Scientist: An arginine on one of the target's helices meets both CDR1 and CDR3 of the starting nanobody. The target is a GatB/YqeY domain-containing protein from Leptospiraceae, possibly just one domain of it.

Target sequence: MLFERMQKESLEARKARDTVKAGVLTTALSQVKAIAIDDGHRAPNDADVLKVVRQFLKSVEENLALAAQGKMDASRADAFKVEKEVLLSYLPQQMSADDLRAALKKSGAKNIGEAMKYLKANHDGQYDGKLASEIAKEVIV

Starting nanobody: QVQLQESGGGLVQAGGSLRLSCAASGSISDIIQAGWYRQAPGKQREFVAISGGSIINYAGSVKGRFTISRDNAKNTVYLQMNSLEPEDTAVYYCNVIVDDDDYWGQGTQVTVSA

Predicted structure:
Amino acid sequence: MLFERMQKESLEARKARDTVKAGVLTTALSQVKAIAIDDGHRAPNDADVLKVVRQFLKSVEENLALAAQGKMDASRADAFKVEKEVLLSYLPQQMSADDLRAALKKSGAKNIGEAMKYLKANHDGQYDGKLASEIAKEVIV
Amino acid sequence: QVQLQESGGGLVQAGGSLRLSCAASGSISDIIQAGWYRQAPGKQREFVAISGGSIINYAGSVKGRFTISRDNAKNTVYLQMNSLEPEDTAVYYCNVIVDDDDYWGQGTQVTVSA
């Protein structure tokens, strides 16, 4: 279960004094527990973990965009990068560029619209939308 | 061996502001996570605000009105509470995590009159 994995990895990061990893995981666990408490005090589940991970990723990516504009010191930018990597590890495995190329060639799609429709129909939730669009443009040209 | 002391609570009229402080003392290394929770009479303790790593998050009922912050040089965690409503009346508890250990304050009363 993702919740139990996150508990274990949080404890390991705290023992290793990996402050950035410990901070993001411990904070995510607190939020996962809050969701379950608000929903009739039920036990946390994997859907709760994924919801929190996606919410935190959105926040981290917004701050990384600020870093790319030069609005952030390097040590803070590095911390957000570490947090992004940690959070991504809890999402379902994402298709690589090569996986996407293979899938789109197999699809026979003739335009980008058909390509994206095929990926949604057959691989929904398994790919980064920006990467998929880039690969579709590459393959279909 | 960390002790937490909350302060800054009290009675305030609706629409007012308070700033809660949570000072940590003792043998302190880096604060990994800091948070604020509250418990109204007859209710269970609920999440208010949290800060850990680079993440800051709030309960929906306080988002936009409350701000958590930290002064690491003073080992102090703050909760700025603006536009207070009678529904914010509760005992507010700070929570910090330092290294392997989880610490809680004894709480400070916030009362918001209509």

Numbering is sequential along each chain. What does the site look like?

Colleague: That arginine is R14, beside R17 in a loop. The target's mostly helical site continues through T26, T27, S30 and Q31, with CDR2 reaching F56, F80 and E83. All structures and outcomes here are computed, with nothing measured. Each step edits the baseline, the best design so far.

Scientist: Is the nanobody predicted to bind better or worse after I32K in CDR1 and D99T in CDR3?

Colleague: Far worse, by prediction. I32 lies against the target's R14 and A22, while D99 forms a salt bridge with R17. The variant has no reliable pose, but adding a positive charge and removing a negative one near arginines plausibly hurts.

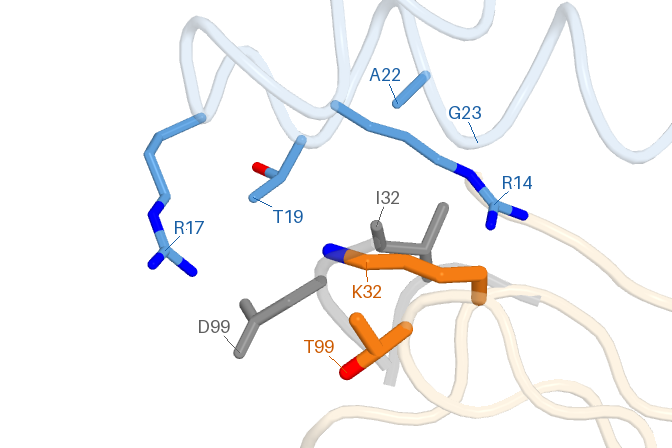
I32K and D99T near the target's R14, R17 and A22, with old side chains gray, new ones orange and target residues blue. The close-ups each come from a single predicted structure, whose polar contacts are dashed; only those that persist from model to model count as bonds in the text.

Scientist: Does G52D in CDR2 favour or disfavour modelled binding?

Colleague: It is predicted to disfavour it strongly. Glycine's backbone hydrogen-bonds to the target's T27. Aspartate adds bulk and charge, but without a trustworthy pose the cause stays open.

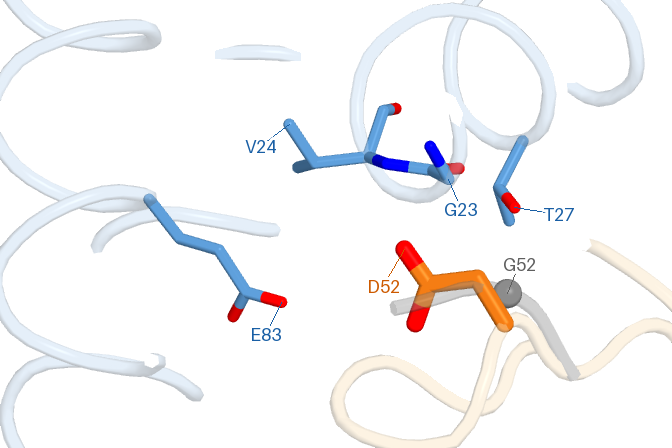
G52D laid onto the earlier design's pose, near the target's G23, V24, T27 and E83.

Scientist: Would I55Y, also in CDR2, be expected to raise or lower binding?

Colleague: Lower it, the prediction says. Isoleucine rests against the target's T27 and F56. The variant cannot be placed with confidence; perhaps a broad ring fits poorly there.

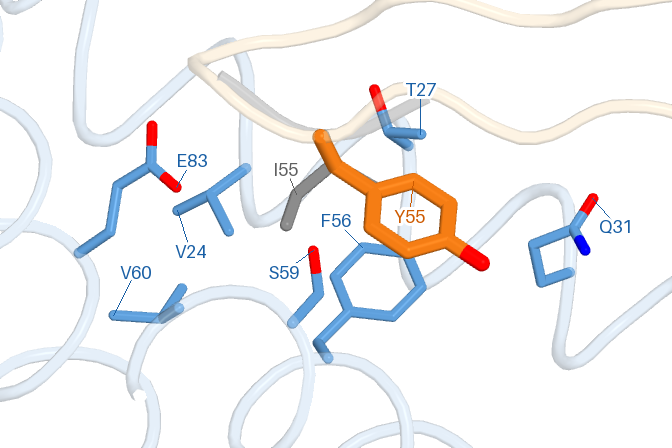
I55Y with the target's T27, F56 and V60.

Scientist: Is predicted binding better or worse with S54F and N57Y in CDR2?

Colleague: Worse, as computed. S54 touches the target's F80 and hydrogen-bonds to E83, while N57 bonds to Q31 and Q55. The pose becomes uncertain, and either bulky replacement could be responsible.

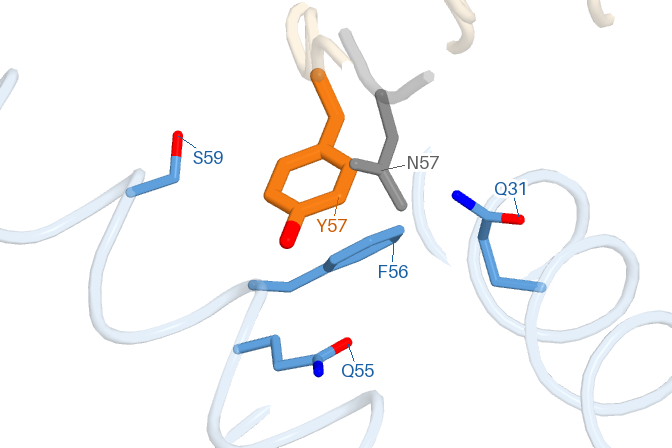
N57Y with the target's Q31, Q55 and F56.

Scientist: Does N57S alone favour or disfavour predicted binding?

Colleague: Neither, as modelled. Serine gives up the bonds to the target's Q31 and Q55 and touches F56, while the binder's Q33 gains a bond to T27. Asparagine's bonds therefore seem replaceable.

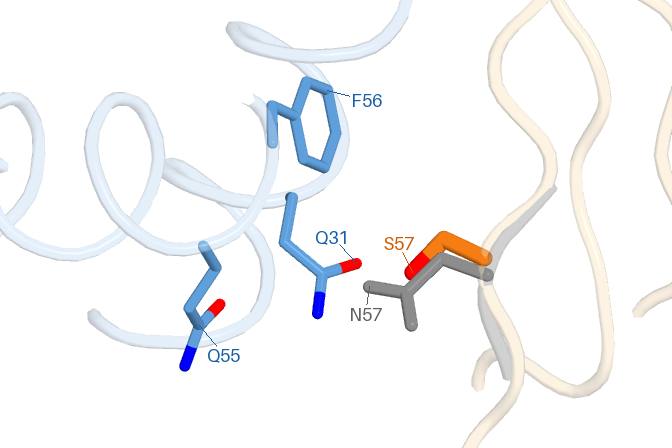
N57S with the target's Q31, Q55 and F56.

Scientist: Would I50M with I55F, both in CDR2, be predicted to raise or lower binding?

Colleague: They are expected to lower it. I50 sits against the target's T27 and Q31, and I55 against T27 and F56. Both replacements stay hydrophobic, so shape may be the trouble, though no dependable pose emerges.

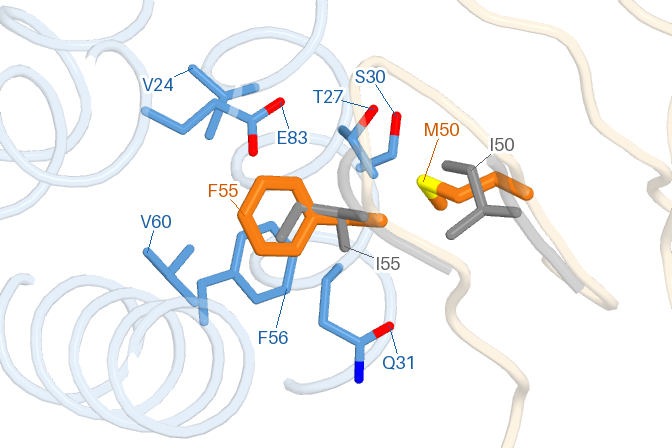
I50M and I55F with the target's T27, Q31 and F56.

Scientist: Better or worse after D30E in CDR1 and D101Y in CDR3?

Colleague: Neither; predicted binding is similar. The longer glutamate makes fuller contact with the target's T19, and tyrosine grazes R14, where aspartate had no lasting contact. The binder's G52 loses its bond to T27, perhaps offsetting those gains.

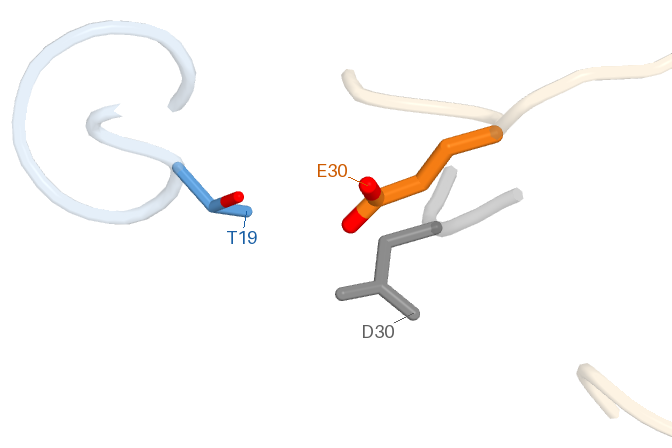
D30E beside the target's T19.

Scientist: Does D100L in CDR3 favour or disfavour computed binding?

Colleague: It favours predicted binding and becomes the baseline. Aspartate only brushes the target's R14, whereas leucine lies against it and adds a backbone hydrogen bond. The binder's Q33 also gains bonds to T26. Arginine has a hydrocarbon stretch below its charged tip, which may make leucine a good neighbour.

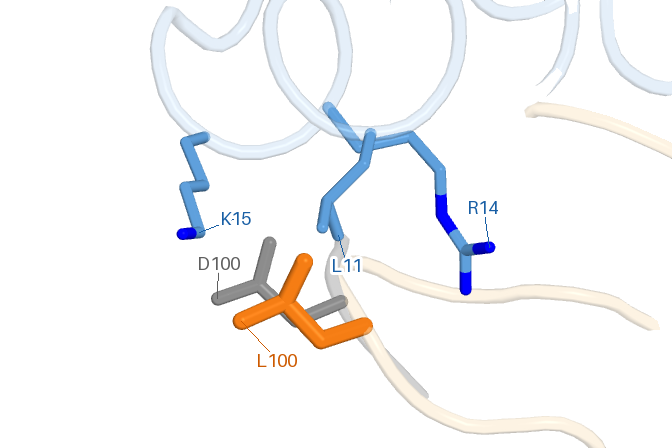
D100L with the target's L11, R14 and K15.

Scientist: Would S51G in CDR2 be expected to raise or lower binding?

Colleague: Lower it, by prediction. Either residue only skims the target's T27, though the binder's Q33 loses a bond to T26. Direct contacts explain little; glycine may loosen the loop.

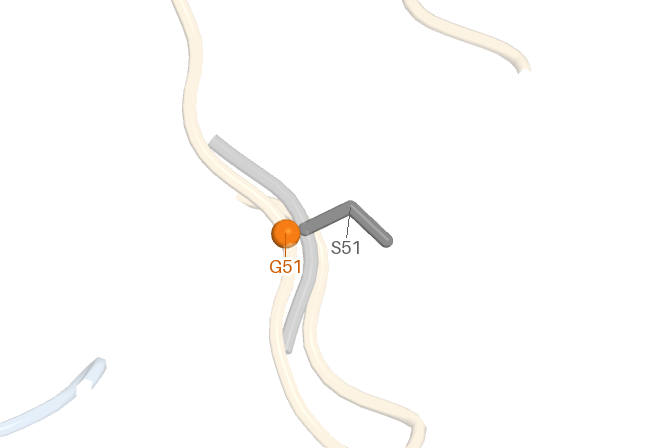
S51G, with no target residue close enough to be drawn.

Scientist: Is I55S better or worse?

Colleague: Much worse, as modelled. Serine still touches the target's F56 but loses T27. The binder's Q33 also loses its bonds to T26, and N57 its bond to Q31. A small polar residue probably fills this hydrophobic spot poorly.

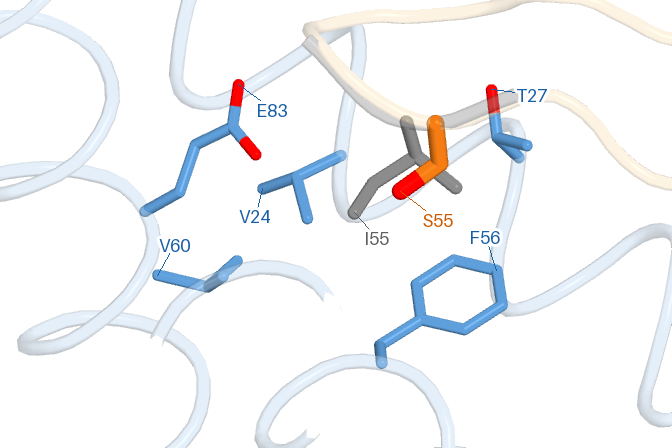
I55S with the target's T27, F56 and V60.

Scientist: Are Q33T in CDR1 and I97Y in CDR3 expected to favour or disfavour binding?

Colleague: They strongly disfavour modelled binding. Threonine touches the target's T26 and T27 but lacks glutamine's hydrogen bonds to T26 and S30. Tyrosine leans on R14 and T26, which isoleucine only grazed, and the binder's L100 stops packing against R14. Either edit could carry the cost.

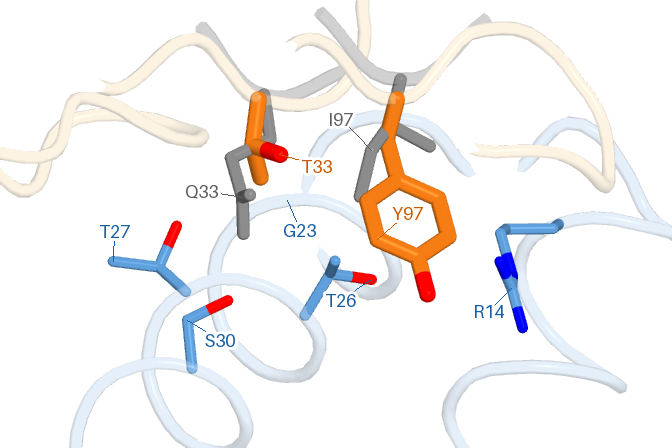
Q33T and I97Y with the target's R14, T26, T27 and S30.

Scientist: Would S29D in CDR1 raise or lower predicted binding?

Colleague: Neither; it is expected to stay about the same. Both residues have only a glancing contact with the target's R17, so the new charge finds no salt bridge.

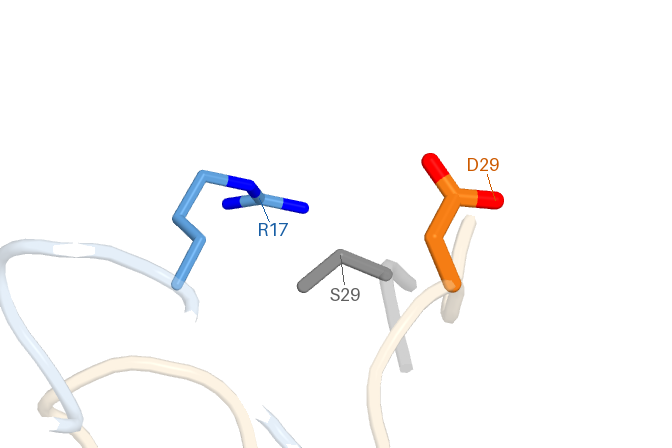
S29D near the target's R17.

Scientist: Better or worse with Q33R and S51R?

Colleague: Predicted binding is far worse. R33 keeps a bond to the target's S30 and still touches T26, but no longer bonds to it. R51 remains marginal to T27, and the binder's framework F47 loses Q31. The long, charged side chains may disturb the fit.

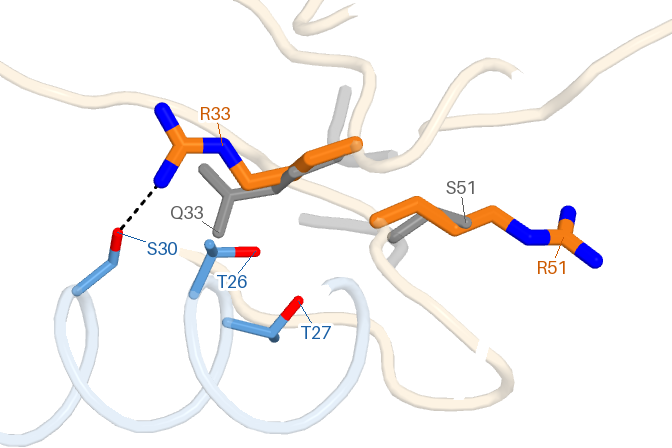
Q33R and S51R with the target's T26, T27 and S30.

Scientist: Do the binder edits D30S and S51A favour or disfavour modelled binding?

Colleague: Neither, in the prediction. Old and new residues alike just brush the target, at T19 and T27 respectively. The binder's I50 gains contact with Q31, while Q33 loses its bonds to T26, so those bonds seem dispensable here.

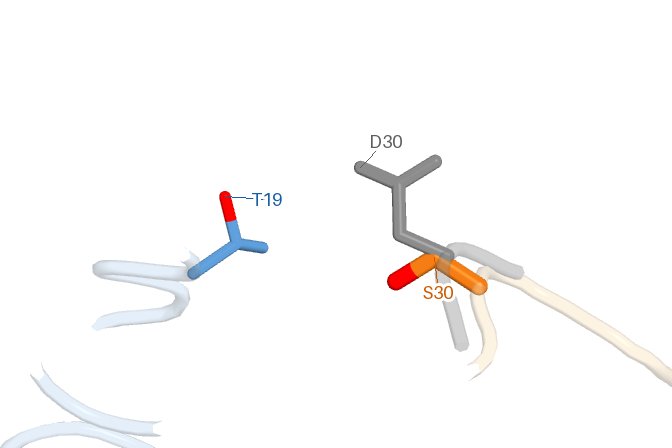
The binder's D30S beside the target's T19.

Scientist: Would S54M with D99L be expected to raise or lower binding?

Colleague: Raise it, the prediction says, and this becomes the baseline. Methionine loses serine's side-chain bond to the target's E83 but keeps the backbone one, and spreads across R76, A79, F80 and E83. L99 trades the R17 salt bridge for packing against R14 and R17, keeping its backbone bond to R14. The binder's V98 gains a backbone bond to R14 as L100 loses its hold there. Broader nonpolar contact may explain the gain, though neither edit is tested alone.

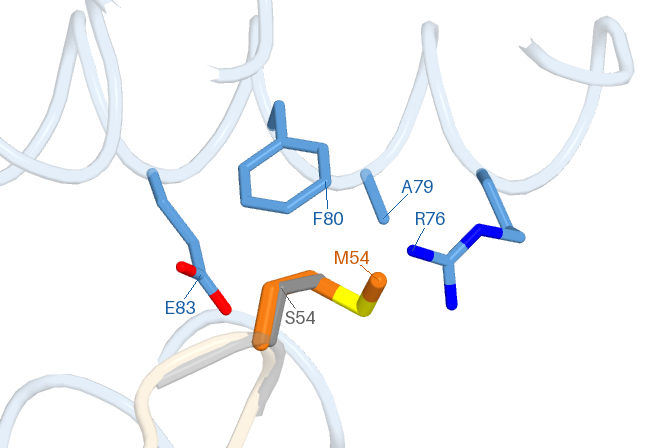
S54M with the target's R76, A79, F80 and E83.

Scientist: Is predicted binding better or worse after Q33F and M54P?

Colleague: Far worse, as computed. Phenylalanine covers the target's T26, T27 and S30 but cannot replace glutamine's hydrogen bonds. Proline touches V60, F80 and E83 and makes a backbone bond to S59, but loses R76 and A79. Lacking a backbone NH, it also drops the E83 bond. The binder's F47 and I50 lose contacts too, and the blame cannot be divided.

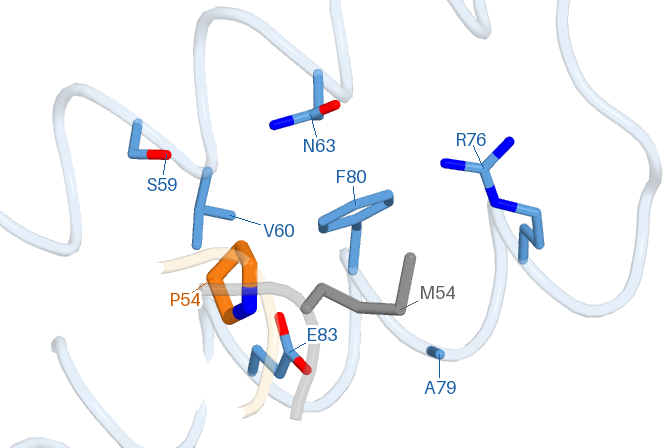
M54P with the target's S59, V60, R76, F80 and E83.

Scientist: Does I55F alone favour or disfavour computed binding?

Colleague: It is expected to disfavour it heavily. The ring keeps the target's F56 and reaches V24, S59, V60 and E83, but leaves T27. Despite gains elsewhere, the binder's F47 and N57 both lose their hold on Q31. The larger residue may shift the nanobody, so more contact need not mean a better fit.

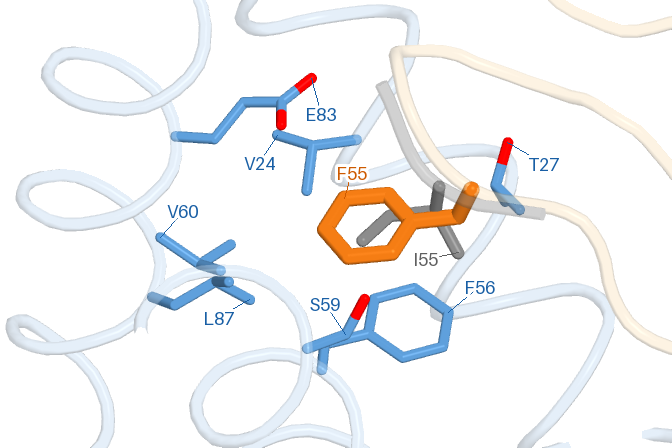
I55F with the target's V24, T27, F56, V60 and E83.

Scientist: Would G52D together with N57V be expected to raise or lower binding?

Colleague: They are predicted to raise it, giving a new baseline. Where glycine now only skims the target's G23 and T27, aspartate fits against G23 and hydrogen-bonds to the V24 backbone, despite the like charge of E83 nearby. Valine exchanges the bonds to Q31 and Q55 for packing against Q31 and F56. The binder's G53 gains a backbone bond to R76 and F47 reaches A34, while Q44 loses H41. G52D alone fared badly on the starting design, so its effect seems to depend on N57V, the intervening edits, or both.

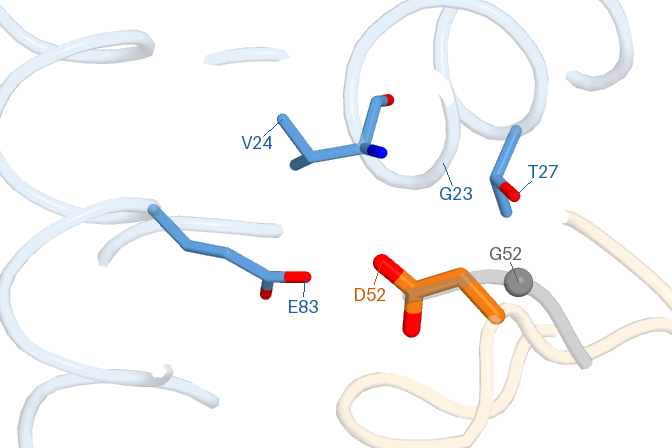
G52D with the target's G23, V24, T27 and E83.

Scientist: Which design is best overall?

Colleague: The one carrying G52D, S54M, N57V, D99L and D100L. It has a confidently modelled interface and is predicted to bind far better than the start.

Final nanobody: QVQLQESGGGLVQAGGSLRLSCAASGSISDIIQAGWYRQAPGKQREFVAISDGMIIVYAGSVKGRFTISRDNAKNTVYLQMNSLEPEDTAVYYCNVIVLLDDYWGQGTQVTVSA

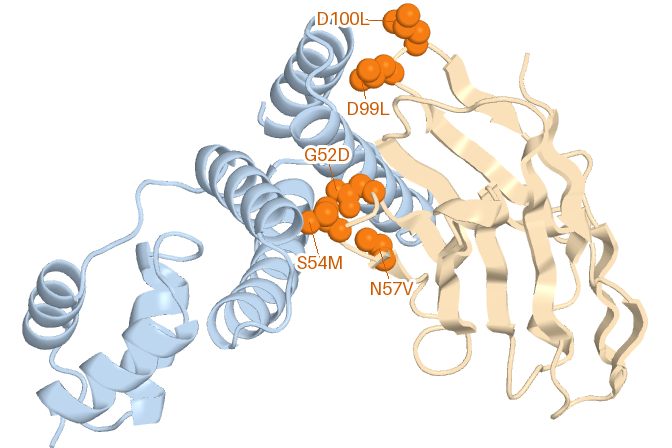
The final complex, with the target pale blue, the binder pale orange and side chains that differ from the start as orange spheres.

Scientist: So what does this target want from a binder?

Colleague: The predictions favour nonpolar contact around a polar centre. In CDR3, they favour leucine at 100 and, alongside M54, leucine at 99 against the target's R14 and R17. In CDR1, the binder's I32 also covers R14, D30 pairs with R17, and Q33 hydrogen-bonds to T27 and S30. Every variant replacing Q33 fares worse, though each carries another edit.

In CDR2, the favoured combination has I50 against the target's T27, flexible M54 across the F80 patch, and compact, branched I55 and V57 against F56, with framework F47 on Q31 and A34. D52 is favoured only in this later setting.

The predictions argue against aromatic rings or serine at binder position 55, glycine at 51, and the tested combinations adding positive charge at 32, 33 or 51. Edits at 29, 30 and 101 offer little predicted gain.